A nanobody against a poppy stress-inducible protein

The starting design is a nanobody (VHH) that lies across the last helices and the C-terminal tail of its target, a stress-inducible protein from Papaver. Every structure and every effect on binding described here comes from computation, and none has been measured.

Target sequence: MKGAEAFQEKQYSLAALWYSKALEIAPTDATLLSNRSSCHAYKQKGLEALKDATECISLRPDWPKAHYRAGVALSILKMYGKAADAFLKGLKLDPENKELEDAFRMLMKLD

Starting nanobody: QVQLQESGGGLVQPGGSLRLSCAASGTIIGSTAMGWYRQAPGKERELVASIASSGTTYYAESVEGRFTISRDNVKNTLYLQMNSLKPEDTAMYYCRDFNSKSWGQGTQVTVSS

Modelled complex:
């Protein structure tokens, strides 16, 4: 499996392909969905990122990372109110999560 | 087009209370997150409180325990109940619709003896 290596080298389209192949074998693996969502987000593919993040939430609704992925995807789609909803859900699940708090505060900054 | 109208500000003594209202049109309060910000003279506008569509709330540390954000979806109105007011709470208060990033015109709160 070479998805993580491709991701570290910023080859996000290639990483997404490897994660997709892994998902053919393990279609309900939330970690793979979370990773593919991130690949799509780096490529600014908001709809694809959200699809994977939403499935990730369906599988693991109490996982803060899944809500973080949704918030990022929604931000790309400029659905800022719903992005805030997602980040706040993640923060309710893990109030000391710096990644989530930083994302929420960045979303809340003045334009 | 989203329009937000704040009201309820005024002059109040330390320890007093005020309730701010934000009447919205062009958006449905409760469909997305909304929040209250404030800006004191010479300072940056800061987030005071927010409420998610689910009802989950978030407060700045400086106001937690004293302020309560709420909404009335029937009246399409956002509220900020401010108790135990301090001179440091003196500011122009703004509501914000996070989806459109629209601002209201603000309502002044002055806490002074």

Residues are numbered sequentially along each chain, without an antibody numbering scheme. The target's Asp85 is a polar anchor, hydrogen bonded to the nanobody's Ala33 in CDR1 and Ser53 in CDR2. Beside it, target Ala84, Leu88, Phe104 and Met108 form a hydrophobic patch, covered by the nanobody's Leu47, Ala52, Tyr58 and Phe98. Toward the tail, framework Tyr37 hydrogen bonds to the backbone of target Met108, Arg45 and Trp103 rest against target Leu110, and Lys101 of CDR3 forms a salt bridge with target Asp111. This design is the initial running best, and all substitutions are in the nanobody.

Asn99Met, in CDR3, is predicted to bind more weakly than the starting design. The asparagine only brushes target Met79, Tyr80 and Gly81. A longer, nonpolar side chain may suit this edge of the interface poorly, but the variant cannot be placed reliably on the target, so its contacts are unknown.

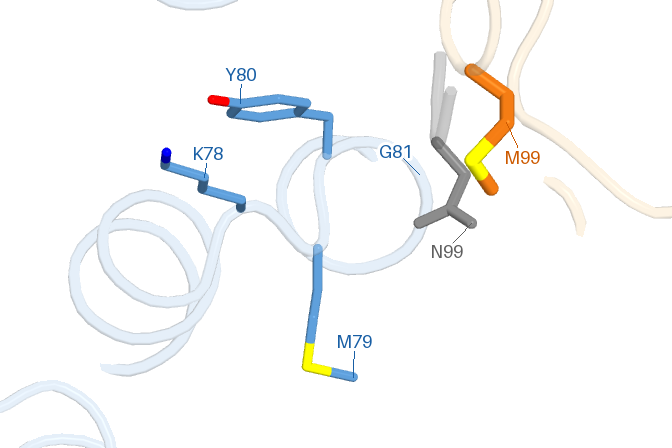
Asn99Met is shown with the old side chain in gray, the new one in orange, and target Lys78, Met79, Tyr80 and Gly81 in blue. Each close-up shows one of several predicted models, with close polar atoms joined by dashes; the text follows the consensus of the predictions, so the two can differ.

With Ala52Phe, in CDR2, predicted affinity decreases. The alanine's methyl group fits against target Asp85 and Leu88, whereas the variant has no dependable binding geometry. The likely reason is that there is too little room for a phenyl ring.

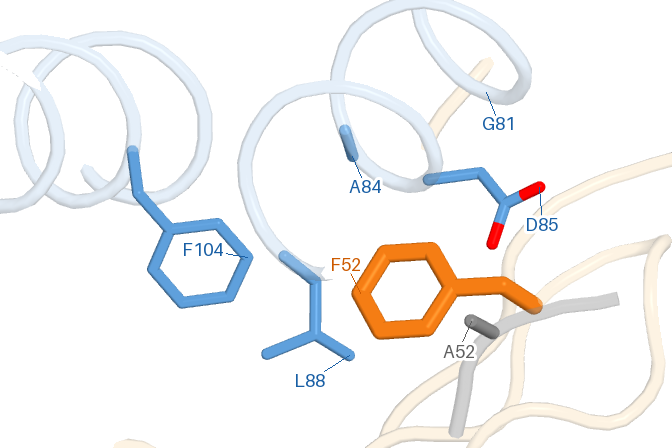
Ala52Phe is shown with target Gly81, Ala84, Asp85, Leu88 and Phe104.

Ser53Gly, one residue along, is expected to reduce affinity. Serine makes both backbone and side-chain hydrogen bonds to target Asp85. Glycine has no hydroxyl and makes a loop more flexible, either of which could loosen this anchor, although the modelled complex is too uncertain to tell.

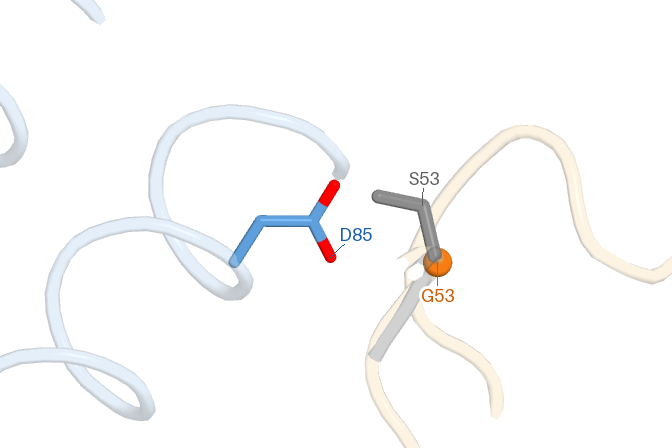
Ser53Gly is shown beside target Asp85.

Asn99Asp is predicted to bind far more tightly, and it becomes the running best. The contacts do not explain the gain, since aspartate grazes target Met79, Tyr80 and Gly81 just as asparagine does. The two side chains are nearly the same shape, so one possibility is a longer-range attraction between the new negative charge and the target's nearby Lys78 and Lys82.

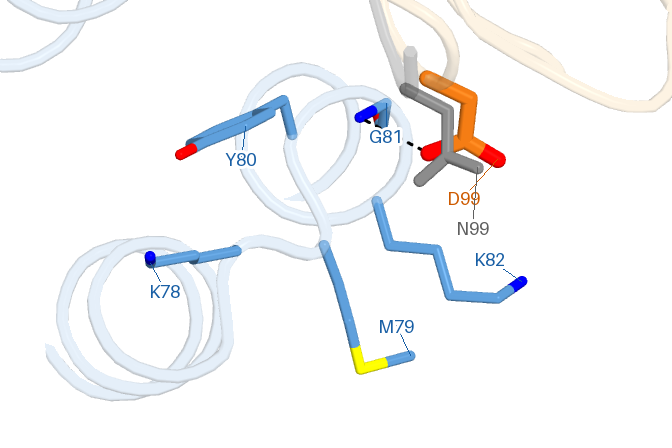
Asn99Asp is shown with the target stretch from Lys78 to Lys82.

Computed binding goes down sharply when Thr32Ile, in CDR1, is added to this design. Threonine has a marginal contact with target Gly81, and isoleucine keeps no steady contact, while the nanobody's Thr56 gains one with target Leu88. Such small shifts hardly account for the loss. Replacing a hydroxyl with more hydrocarbon may disturb the loop itself.

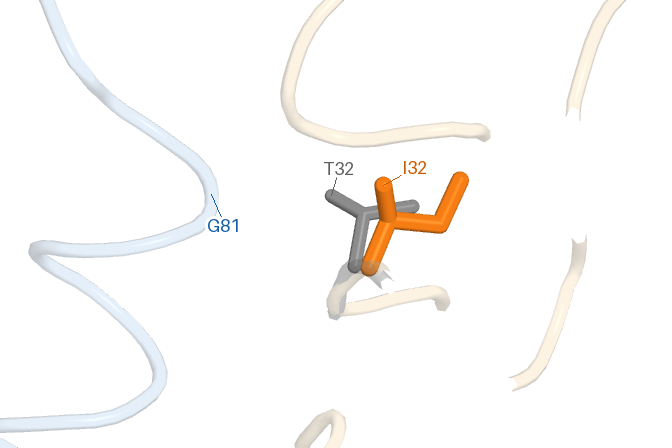
Thr32Ile is shown beside target Gly81.

Phe98Leu, in CDR3, leaves predicted affinity essentially unchanged and is not carried forward. Phenylalanine lies against target Ala84 and Met108, and leucine against Tyr80, Leu107 and Met108. In CDR2, Thr56 gains contact with target Leu88 as Ala52 loses it, and Tyr58 parts from target Leu91. Either hydrophobic side chain seems able to cover this part of the patch.

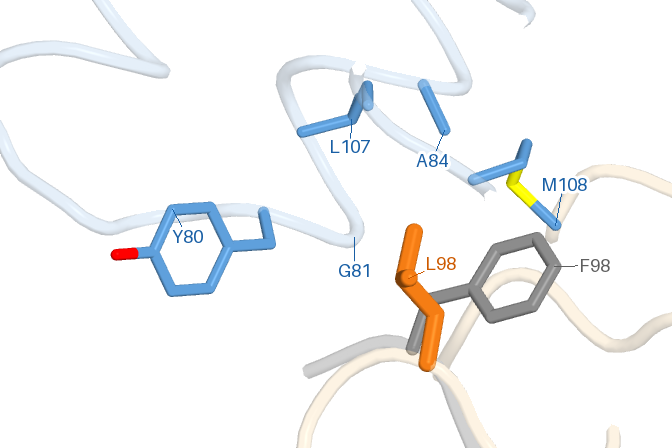
Phe98Leu is shown among target Tyr80, Gly81, Ala84, Leu107 and Met108.

Asp99Val scores far below the running best. The aspartate's light contact with target Met79, Tyr80 and Gly81 gives way to a complex with no well-defined arrangement. As with methionine, a nonpolar side chain appears to be a poor substitute for a small polar one here.

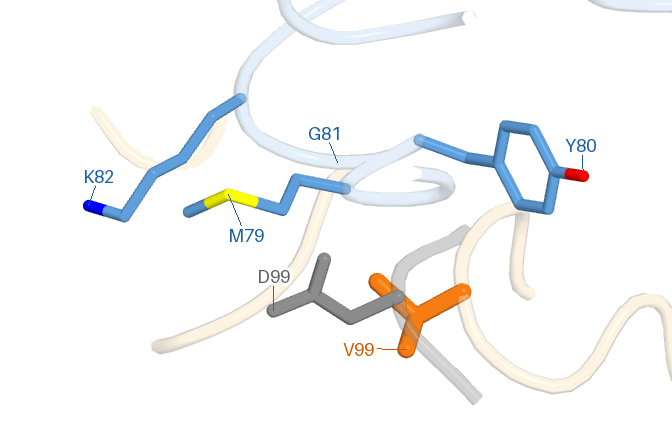
Asp99Val is shown with target Met79, Tyr80, Gly81 and Lys82.

With Thr56Ile, in CDR2, predicted affinity increases, and the running best becomes Thr56Ile/Asn99Asp. Threonine leans on target Lys92 alone, while isoleucine also reaches Leu88 and Lys89. Lysine has a long hydrocarbon stem beneath its charged tip, so these residues can offer a nonpolar surface, which isoleucine probably buries more fully.

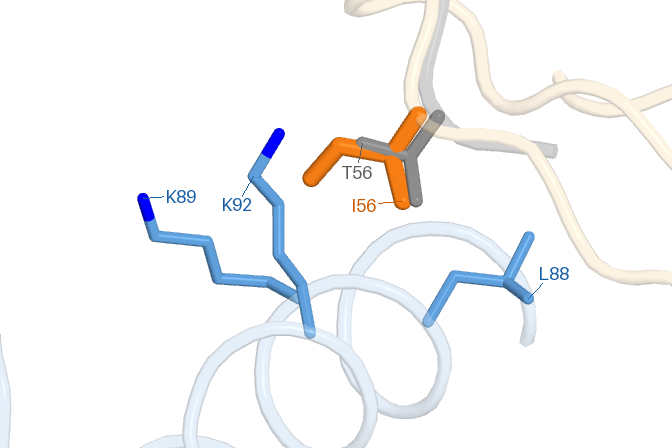
Thr56Ile is shown with target Leu88, Lys89 and Lys92.

Ala33Pro, in CDR1, is expected to reduce affinity greatly. In the running best, alanine only skims target Gly81, Ala84 and Asp85, and proline sits more closely against Gly81 and Ala84. The nanobody's Phe98 adds contacts with target Tyr80 and Leu107, while its Lys101 loses Tyr80. Added contact is thus no guarantee of improvement. Proline restricts the backbone and lacks an amide hydrogen, which may be costly so near target Asp85.

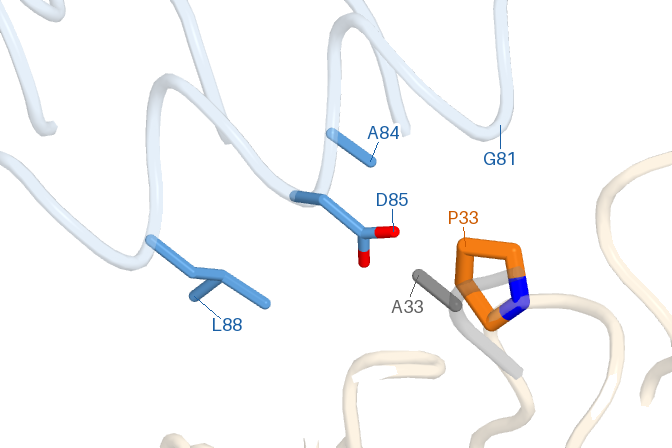
Ala33Pro is shown with target Gly81, Ala84, Asp85 and Leu88.

The CDR3 variant Arg96Gly is predicted to bind more weakly. In the running best, arginine hydrogen bonds to the backbone of target Met108 and Leu110 and forms a salt bridge with Asp111. Glycine keeps none of this, which suggests that a long, positive hydrogen-bond donor helps hold the acidic tail.

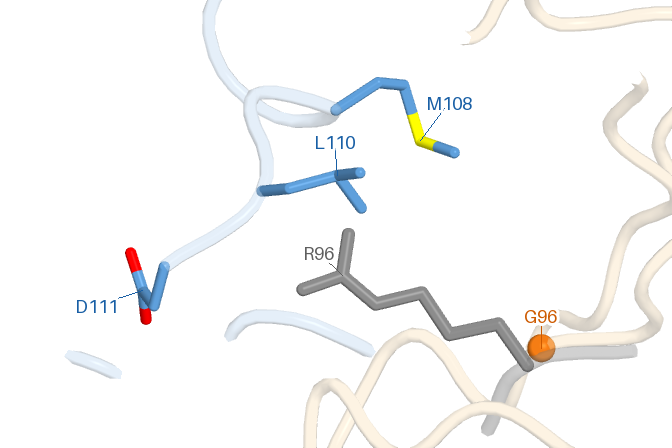
Arg96Gly is shown with target Met108, Leu110 and Asp111.

For Ala33Tyr, computed binding goes down steeply. Alanine sits just within reach of target Gly81, Ala84 and Asp85, and with tyrosine no trustworthy placement emerges. A large ring probably cannot fit where CDR1 approaches the target helix.

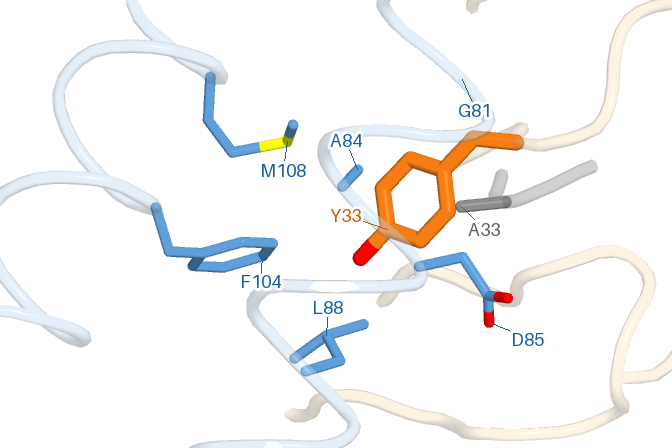
Ala33Tyr is shown with target Gly81, Ala84, Asp85, Leu88, Phe104 and Met108.

Ile56Tyr scores below the running best, so isoleucine stays. Tyrosine still touches target Leu88 and Lys92 but exchanges Lys89 for Leu91. Elsewhere, the nanobody's Ala52 loses contact with target Asp85, and its Lys101 with target Asp111. The ring may shift the whole nanobody a little, which would explain why a medium-sized aliphatic residue fares better than either threonine or tyrosine.

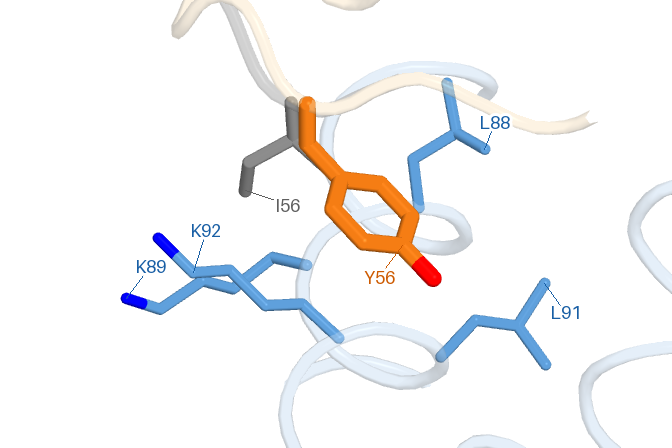
Ile56Tyr is shown with target Leu88, Lys89, Leu91 and Lys92.

Ala52Lys is predicted to bind much more weakly. Alanine nestles against target Asp85 and Leu88, and although lysine could in principle pair with that aspartate, the variant finds no reliable way to sit. Taken with the phenylalanine result, this suggests that small size matters more here than complementary charge.

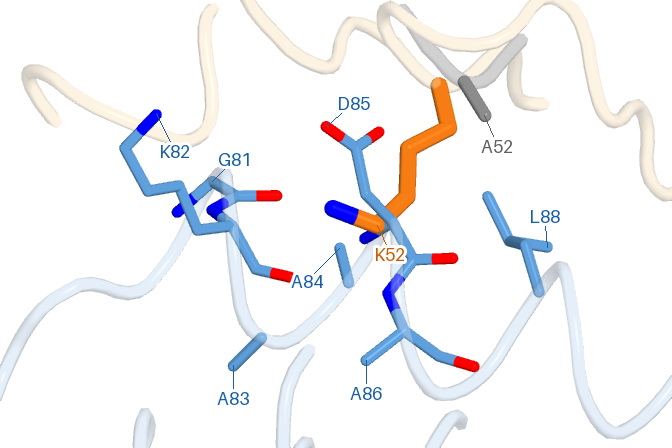
Ala52Lys is laid onto the earlier design's pose, with target Gly81 through Ala86 and Leu88.

Asp99Phe brings a large decrease in predicted affinity. Even the aspartate's faint contact with target Met79, Tyr80 and Gly81 disappears, and the ring finds no lasting partner on the target. The variant apparently gives up a polar group without burying any target surface in return.

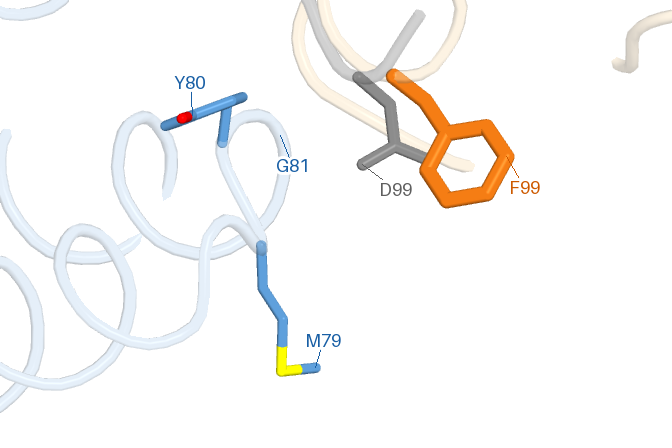
Asp99Phe is shown with target Met79, Tyr80 and Gly81.

Lys101Arg, in CDR3, is expected to enhance affinity and joins Thr56Ile/Asn99Asp in the running best. Lysine rests against target Tyr80 and Asp111. Arginine keeps both, adds Leu110 and hydrogen bonds to the backbone of Asp111. Since the charge is the same, the benefit probably comes from the reach and hydrogen bonding of the broad, flat guanidinium group.

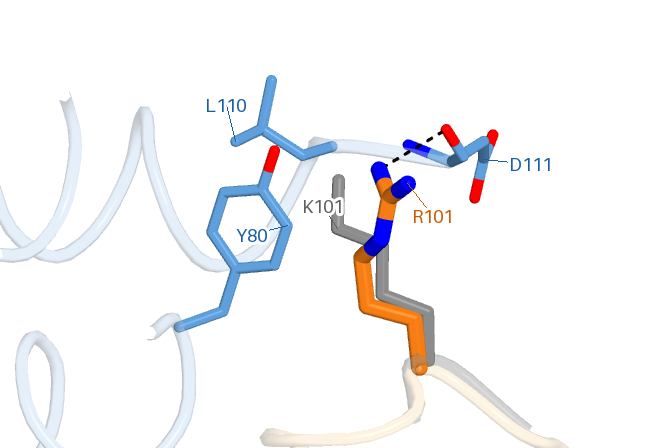
Lys101Arg is shown with target Tyr80, Leu110 and Asp111.

Ala33Pro, made now in the design carrying Arg101, is again predicted to bind far more weakly. Here alanine has a backbone hydrogen bond to target Asp85, which proline cannot donate, and the ring presses against Gly81 and Ala84 instead. The nanobody's Asp99 gains a hydrogen bond to the backbone of target Gly81, while Thr32 loses touch with that glycine. Proline is also costly in the earlier background, where the Asp85 bond is not evident, so its shape and rigidity probably matter too.

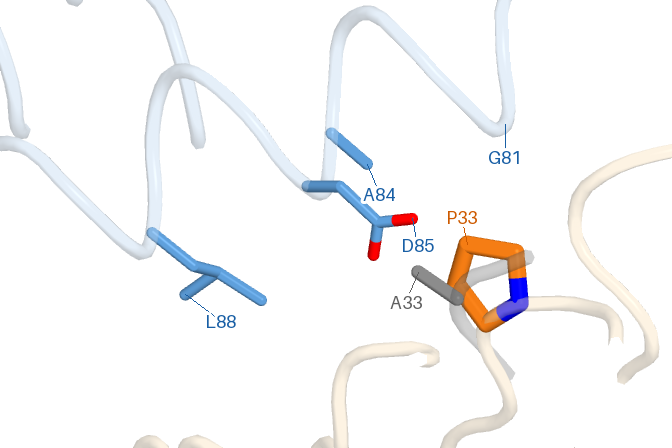
Ala33Pro is shown near target Gly81, Ala84, Asp85 and Leu88.

The reversion Asp99Asn leaves computed binding about level, and aspartate is retained. Aspartate lightly touches target Tyr80 and Gly81, and asparagine brushes Met79 as well. The nanobody's Thr32 loses contact with target Gly81, and Ala33 its hydrogen bond to Asp85, at no clear cost. The large earlier advantage of aspartate therefore depends on context. Perhaps its charge matters less once Ile56 and Arg101 are present.

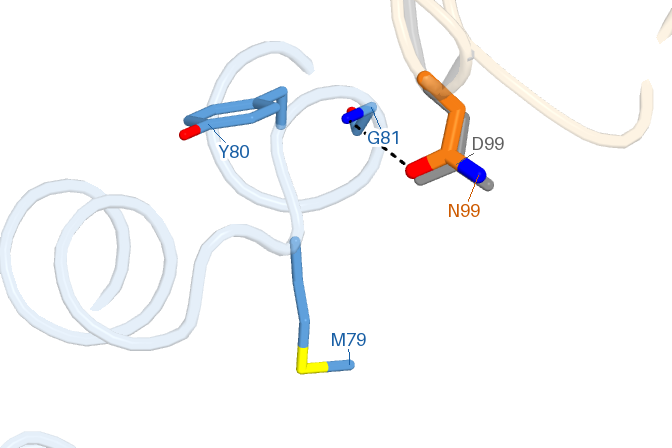
Asp99Asn is shown with target Met79, Tyr80 and Gly81.

The best design overall is Thr56Ile/Asn99Asp/Lys101Arg. It is predicted to bind far more tightly than the starting nanobody, and its interface is modelled with confidence.

Final nanobody: QVQLQESGGGLVQPGGSLRLSCAASGTIIGSTAMGWYRQAPGKERELVASIASSGITYYAESVEGRFTISRDNVKNTLYLQMNSLKPEDTAMYYCRDFDSRSWGQGTQVTVSS

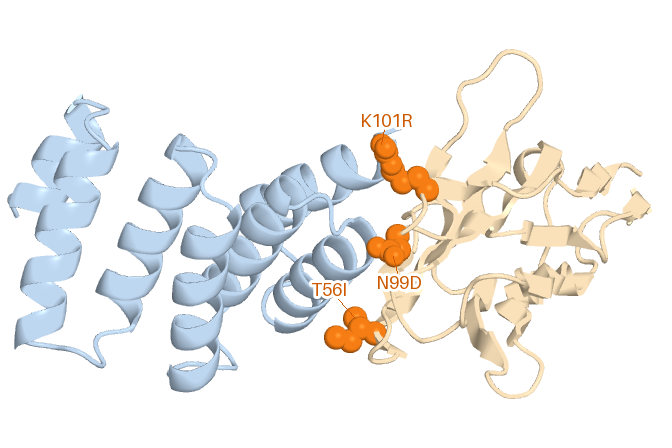
The whole final complex is shown with the target in pale blue, the nanobody in pale orange, and the side chains of Ile56, Asp99 and Arg101 as orange spheres.

The predictions favor a binder that approaches target Asp85 with small residues, keeping alanine at positions 33 and 52 and a hydrogen-bonding serine at 53. The neighboring hydrophobic patch is covered by the binder's Leu47, by Tyr58, which also hydrogen bonds to target Glu101 and Arg105, and by phenylalanine or leucine at 98. Isoleucine at 56 extends that cover to the stems of target Lys89 and Lys92. Near the target's acidic tail, the binder's Tyr37 bonds to the backbone, and arginines at 96 and 101 supply positive charge and further hydrogen bonds. Position 99 does best with a small polar residue, aspartate being the safer choice across backgrounds.

The changes to avoid in the binder, by these predictions, are bulk at 33 or 52, proline at 33, isoleucine for Thr32, tyrosine at 56, hydrophobic residues at 99, and removal of the Ser53 or Arg96 side chain.